Nanobody design against a tail fiber assembly protein

Target, the tail fiber assembly protein: MKWNGDMWVDDPDAQRAKLVADATQHKTDLLNLADYKISILQDAVTYNLATDEESSMLESWRKFRVLVNRINENDPQNIIWPESPE

Starting binder, a 124-residue nanobody (VHH): QVQLVESGGGLVQAGGSLRLSCAASGRTFSPLAMGWFRQAPGKEREFVAAIFLFSGSTYYADSVKGRFTISRDNAKNTVYLQMNSLKPEDTAVYYCAAARRFRSYSPPEDYDYWGQGTQVTVSS

Backbone model:
């Protein structure tokens, strides 16, 4: 929400709907990224090709995915987004 | 060393258009997000638009939605901001920003790399 509130955001219901939509898109983006990273790292682990760094990164991405999945996008003003691993 | 270089700013009449570009220079640079922020004199730096580079999803401040479009060049490390229907209140220094880790798209503190800025002036 913009501090000045000079756009269509004068309608509280429309403003909330936009915040929920943006949070939903953001959650989806993070989950899709996590799924991709985990898929590649898991393949490396499964075939005994993973370095120690890759194994540790798999754990970090799995933890990140758990935290993102728990985000309640319908309460967007109270969300604390987890930081992605590198 | 990674540097972000903005271009495309200038003076334009109200109702006009400008296209800003932000090119990443340096060896390897793979950010998760790139965005645009702006700062008018006497104001705090505010979010304008962001693109999540993995998916291409875009996010916009309410004040610019429908008028501005953020995009990327798939063949280059370049992000654009197409600004249409410009208003005098869009006058500001526009900054390109990039994040290696992604938490949220709108707070400036979540971005690790910043350009020097390009001036956009919209006259009435």
């Amino acid at each position: 929400m913009k501090w000045n509130g000079d756009m269509w955001v004068d309608d509280p219901d429309a403003q909330r709907a936009k915040l929920v939509a943006d949070a939903t898109q953001h959650k989806t983006d993070l989950l899709n990224l996590a799924d991709y990273k985990i898929s590649i790292l898991q393949d490396a682990v499964t075939y005994n090709l993973a370095t120690d760094e890759e194994s540790s990164m798999l754990e970090s991405w799995r933890k990140f995915r758990v935290l993102v999945n728990r985000i309640n996008e319908n309460d967007p003003q109270n969300i604390i987004w987890p930081e992605s691993p590198e | 060393q990674v540097q972000l270089v903005e271009s495309g700013g200038g003076l334009v009449q109200a109702g006009g258009s400008l296209r800003l570009s932000c090119a990443a220079s340096g060896r390897t640079f793979s950010p998760l997000a790139m965005g645009w922020f702006r700062q008018a004199p006497g104001k705090e730096r505010e979010f304008v638009a962001a693109i999540f580079l993995f998916s291409g999803s875009t996010y916009y401040a309410d004040s610019v939605k429908g008028r501005f479009t953020i995009s990327r060049d798939n063949a280059k490390n370049t992000v654009y901001l197409q600004m249409n229907s410009l208003k005098p209140e869009d006058t500001a220094v526009y900054y390109c920003a990039a994040a290696r880790r992604f938490r949220s798209y709108s707070p400036p503190e979540d971005y690790d790399y910043w350009g020097q800025g390009t001036q956009v002036t919209v006259s009435s």

The target site combines a helical surface, running from Q15 to Y36, with the C-terminal loop from W81 to E86. In the starting design, CDR2 lies along the helical surface around target Q25, D29 and L33, while CDR3 reaches both target H26 and the loop. Binder L32 in CDR1 also meets target L33, and framework residue D62 forms a salt bridge with target K18. Residues are numbered sequentially along each chain, without an antibody numbering scheme. All structures and changes in binding here are computed, not measured.

Trial 1. Binding after S104→A, in CDR3, is predicted to be on par with that of the running best, at this point the starting design. Serine and alanine both only graze target H26 and W81, so the hydroxyl appears to add little. The mutation is not kept.

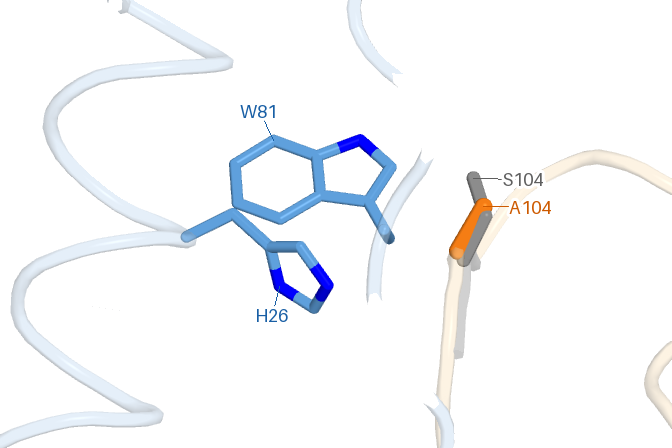
S104→A beside target H26 and W81, with the old side chain in gray, the new one in orange and target residues in blue. In every panel, a dashed line is a polar contact in that particular model; the text follows the consensus of the predictions, so the two can differ.

Trial 2. The predicted affinity of the L32→V variant, set against the running best, comes out about even. This CDR1 leucine rests against target L33, whereas the shorter valine makes no lasting contact. Elsewhere, binder R103 picks up target P82. The leucine contact seems either minor or easily offset, and L32 stays.

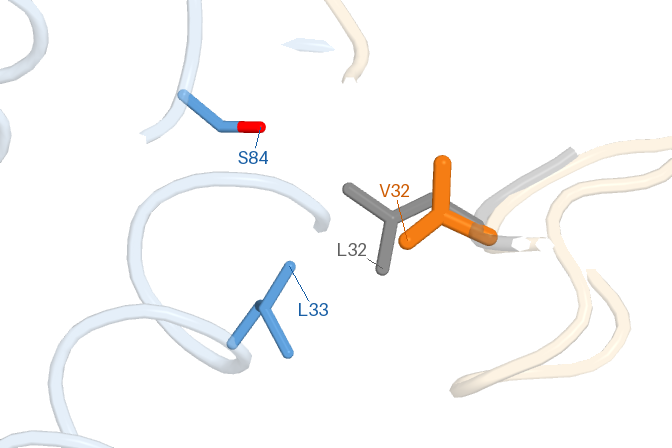
L32→V with target L33 and S84.

Trial 3. For F52→P in CDR2 together with S104→Y in CDR3, the predicted direction of binding is sharply downward. Binder F52 lies against target D29, L30 and L33 beforehand, but the variant cannot be placed reliably, so its contacts are unknown. Proline removes an aromatic surface and may distort the backbone, while tyrosine may be too bulky for position 104. Either could be responsible, and neither is kept.

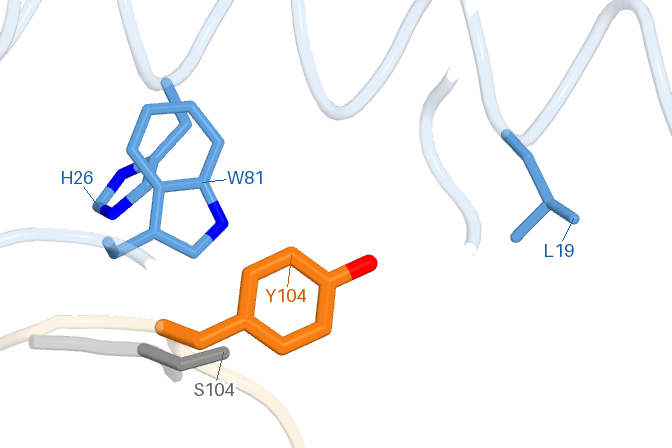
S104→Y with target L19, H26 and W81.

Trial 4. In terms of predicted binding, F102→L makes the binder superior to the running best. This CDR3 side chain trades contact with target H26 for contact with target L30, while its backbone stays hydrogen-bonded to target S84. Binder Y59 also gains target D22. A branched aliphatic group plausibly fits beside the target's leucine better than a broad, flat ring does. The mutation is carried forward.

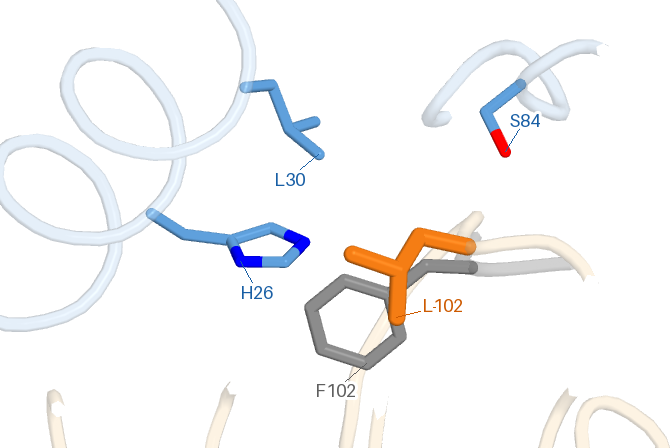
F102→L with target H26, L30 and S84.

Trial 5. In a word, the prediction for F52→W is worse. In the running best, this CDR2 phenylalanine leans on target D29. Tryptophan keeps that contact and adds packing and a hydrogen bond to target H26, while binder R103 gains target P82. These added contacts do not explain the loss, though the larger ring may be awkward to accommodate. F52 stays.

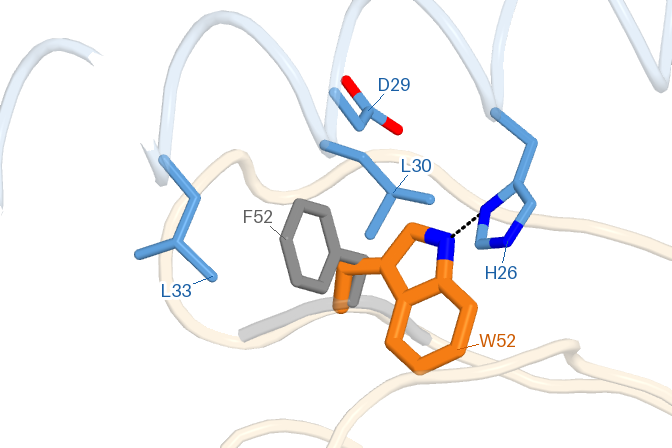
F52→W with target H26, D29, L30 and L33.

Trial 6. Binding after S104→G is predicted to be better than that of the running best. Serine now sits against target W81, and glycine only brushes that residue and target H26, so no new contact accounts for the gain. Glycine allows backbone angles that other residues disfavor, which may help CDR3 settle against the target. It is carried forward alongside L102.

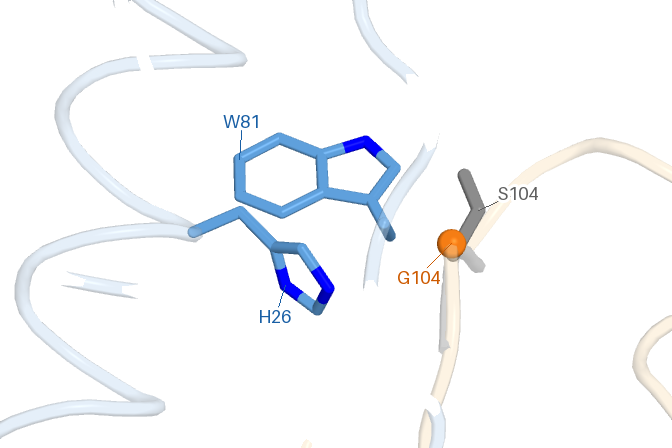
S104→G with target H26 and W81.

Trial 7. The computed affinity of the R103→Y variant comes out far behind the running best. This CDR3 arginine lies against target E83 and forms a salt bridge with it, while its backbone hydrogen-bonds to target H26. The variant has no dependable bound structure. A likely cause is the exchange of a flexible, positive side chain for a neutral ring beside an acidic loop. R103 stays.

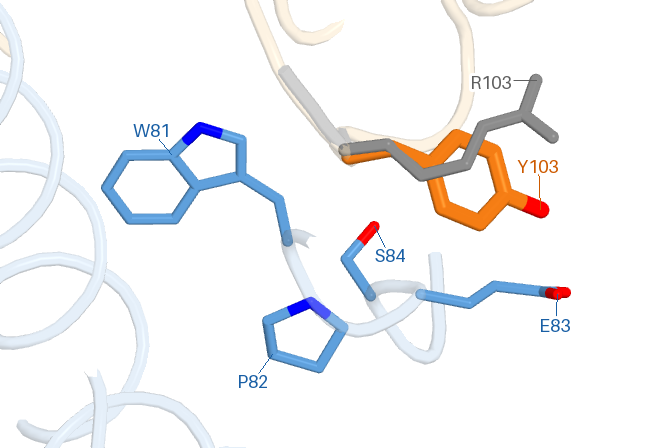
R103→Y with target W81, P82, E83 and S84.

Trial 8. For T28→S in CDR1 together with A99→P in CDR3, the predicted direction of binding is upward. Neither position makes a consistent target contact before or after, but binder L102 now reaches target H26 as well as L30. The effect is probably indirect. Proline might steady the base of CDR3, although its share cannot be separated from that of the serine. Both are carried forward.

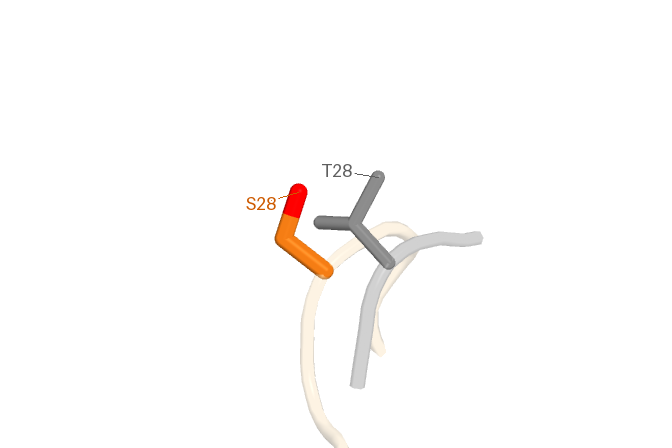
T28→S, with no target residue close enough to be drawn.

Trial 9. In terms of modelled binding, F52→L with F54→W leaves the binder on par with the running best. In CDR2, position 52 moves from target D29 and L33 to H26 and D29, and position 54 moves from target N32, L33 and Y36 to D29, L30 and L33. Binder Y59 gains a hydrogen bond to target H26. This surface seems to accept another arrangement of hydrophobic groups, though opposing effects could be cancelling. Neither mutation is kept.

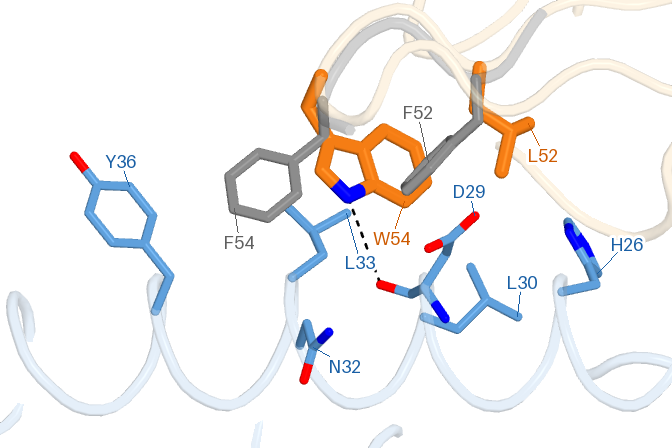
F52→L and F54→W with target H26, D29, L30, N32, L33 and Y36.

Trial 10. Put briefly, the prediction for R103→E is far worse. Glutamate still touches target E83, but like charges replace the salt bridge, and the backbone hydrogen bond to target H26 disappears. The binder shifts, with its L102 losing target H26 and its Y105 losing target D22. Charge repulsion is the likely source of this wider disturbance. The mutation is dropped.

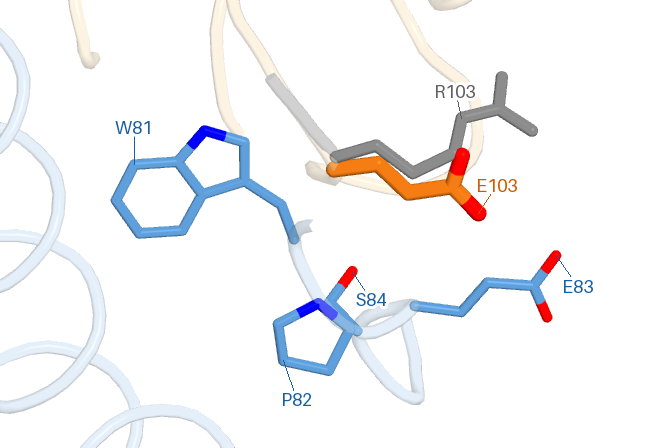
R103→E with target W81, P82, E83 and S84.

Trial 11. Binding after R103→N and Y105→V, both in CDR3, is predicted to be worse than that of the running best. Asparagine keeps the backbone hydrogen bond to target H26 but loses target E83. Valine keeps the tyrosine's contact with target H26 but not with D22. Binder L32 and L102 also lose target L33 and H26, respectively, while binder F52 gains target L30. Shorter reach and lost charge may both matter, and the pair is dropped.

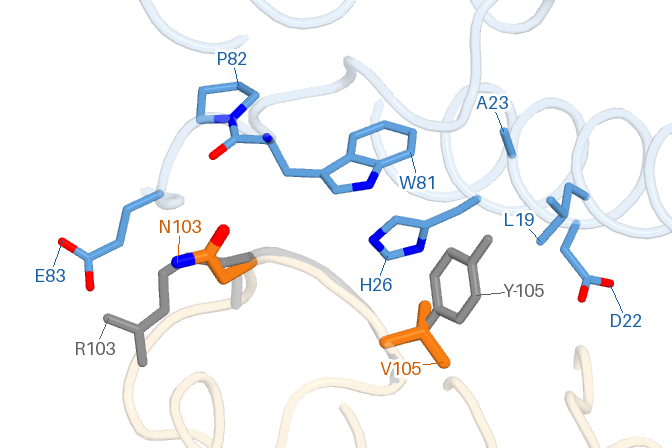
R103→N and Y105→V with target L19, D22, A23, H26, W81, P82 and E83.

Trial 12. The expected affinity of the variant with Y59→H and R103→K comes out about even with the running best. In CDR2, histidine stays against target D22 and Q25, giving up the tyrosine's hydrogen bonds to the target's H26 backbone and D29 while bonding to Q25. Lysine retains the backbone bond to target H26 and packing with E83, without the salt bridge. A long, positive side chain may therefore suffice at 103, though lysine is not tested alone. Neither mutation is kept.

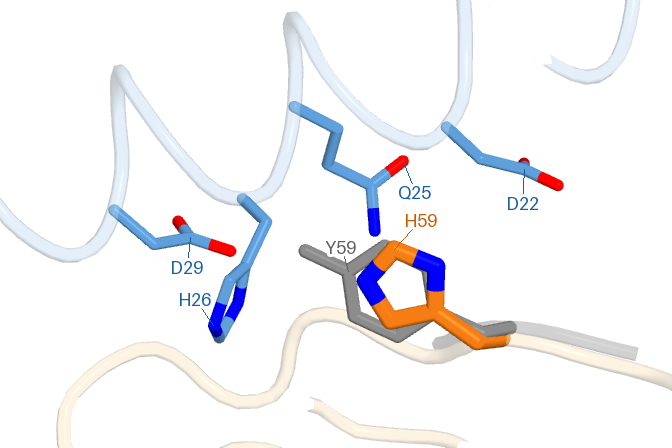
Y59→H with target D22, Q25, H26 and D29.

Trial 13. For L102→F, which restores the starting residue, the predicted direction of binding is steeply downward. Phenylalanine keeps the leucine's contacts with target H26, L30 and S84, and the visible loss is between binder Y105 and target D22. That hardly explains so large a drop, but the ring may crowd the present CDR3 conformation. The preference agrees with trial 4, and L102 stays.

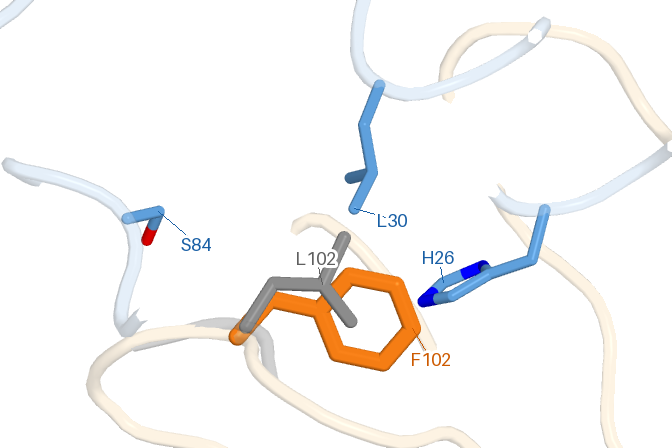
L102→F with target H26, L30 and S84.

Trial 14. In terms of predicted binding, Y105→D makes the binder far inferior to the running best. The tyrosine spans target D22 and H26, whereas the variant yields no trustworthy placement. Aspartate removes the ring and would bring a negative charge near target D22, and either could destabilize the complex. Y105 stays.

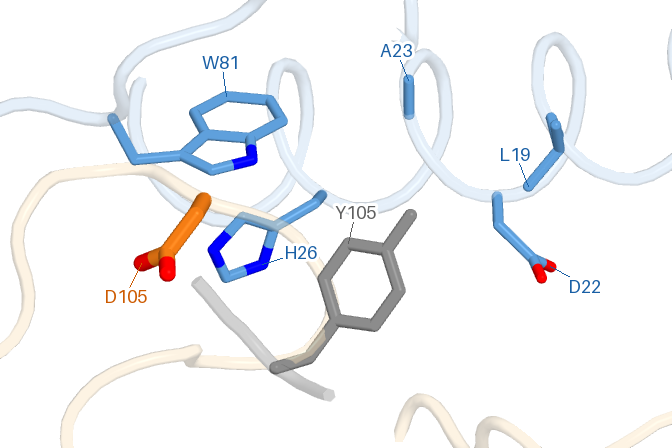
Y105→D, with the variant laid onto the earlier design's pose, beside target L19, D22, A23, H26 and W81.

Trial 15. In short, the prediction for R103→F with Y105→H is much worse. The original residues engage target E83, H26 and D22, but the variant's position is too uncertain for a comparison of contacts. The result echoes the aromatic substitution at 103 in trial 7, although the smaller, more polar ring at 105 may contribute. Both are dropped.

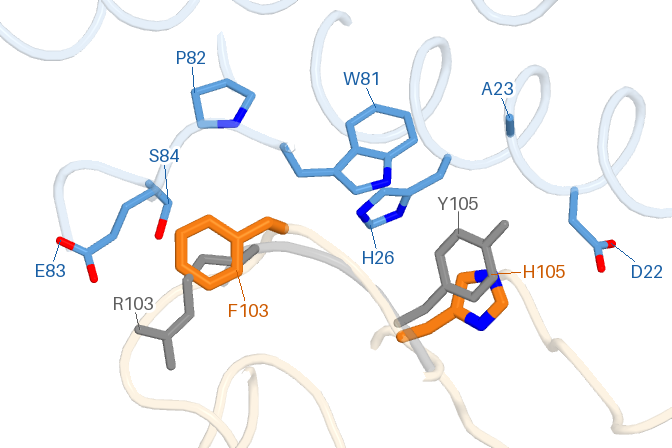
R103→F and Y105→H, with the variant laid onto the earlier design's pose, beside target D22, A23, H26, W81, P82, E83 and S84.

Trial 16. Binding after G104→P is computed to be far worse than that of the running best. Proline presses against target H26, which glycine only skims. However, binder L102 loses target H26 and its backbone-to-backbone hydrogen bond with target S84, and binder L32 loses target L33. The rigid proline probably bends CDR3 out of its preferred shape. G104 stays.

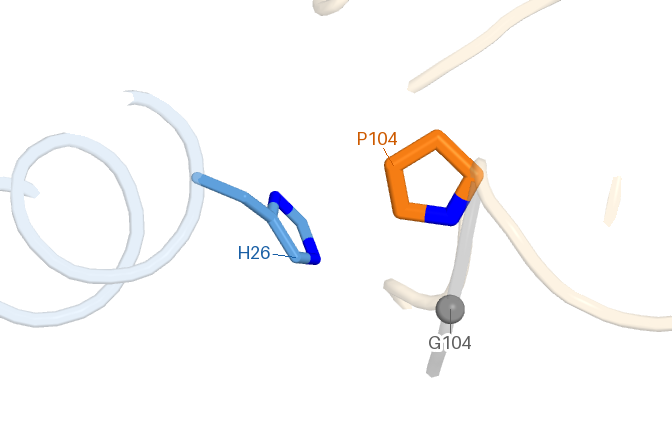
G104→P, with the old binder laid onto the new pose, beside target H26.

Trial 17. The predicted affinity of the Y105→F variant comes out roughly level with the running best. Both rings lie against target D22 and H26, suggesting that the aromatic surface matters more than the hydroxyl. The mutation is not kept.

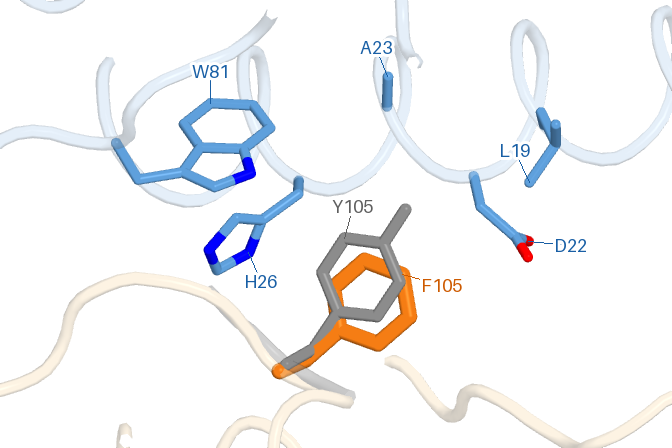
Y105→F with target L19, D22, A23, H26 and W81.

Trial 18. In terms of expected binding, L32→D leaves the binder on par with the running best. Aspartate makes only glancing contact with target L33, and binder L102 loses target H26, but binder R100 gains a salt bridge with target E86. These changes may offset one another. As in trial 2, the CDR1 leucine appears replaceable, and the running best is unchanged.

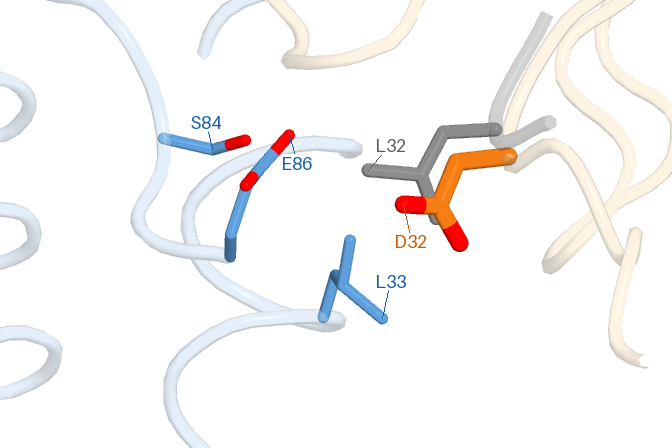
L32→D with target L33, S84 and E86.

The best design overall is the one from trial 8, carrying T28→S, A99→P, F102→L and S104→G. It is predicted to bind far better than the starting design, and its interface is modelled with confidence.

Final sequence: QVQLVESGGGLVQAGGSLRLSCAASGRSFSPLAMGWFRQAPGKEREFVAAIFLFSGSTYYADSVKGRFTISRDNAKNTVYLQMNSLKPEDTAVYYCAAPRRLRGYSPPEDYDYWGQGTQVTVSS

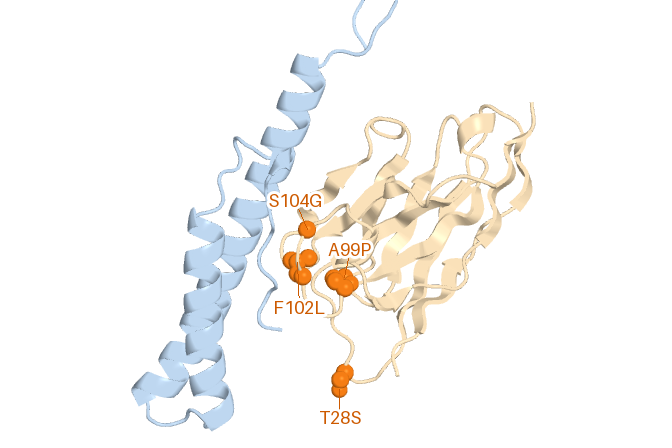
The whole final complex, with the target in pale blue, the binder in pale orange and side chains that differ from the start as orange spheres.

The predictions favor a CDR3 that joins the target's helical surface to its C-terminal loop. At binder position 102 they favor leucine, with its side chain against target H26 and L30 and its backbone bonded to target S84. Position 103 prefers a long, positive side chain beside target E83, meaning arginine or possibly lysine. Glycine does best at 104, and either tyrosine or phenylalanine serves at 105, across target D22 and H26. Binder S28 and P99 are favored as a pair, despite making no steady contact.

CDR2 supplies much of the remaining modelled interface. Binder F52 and F54 cover the area around target L33, and binder S55, S57 and Y59 hydrogen-bond to target D29, while framework D62 pairs with target K18. The serines and D62 are untested, so their importance rests on the structure alone. Binder position 32 is tolerant, and 52, 54 and 59 each accept a substitution as part of a paired change.

The predictions argue against phenylalanine at binder position 102, acidic or aromatic residues at 103, proline at 104, aspartate at 105 and tryptophan at 52. They also disfavor F52→P with S104→Y, and R103→N with Y105→V. Added contacts alone are a poor guide here, and the favored designs preserve the positive charge at 103 and the backbone hydrogen bonds of CDR3.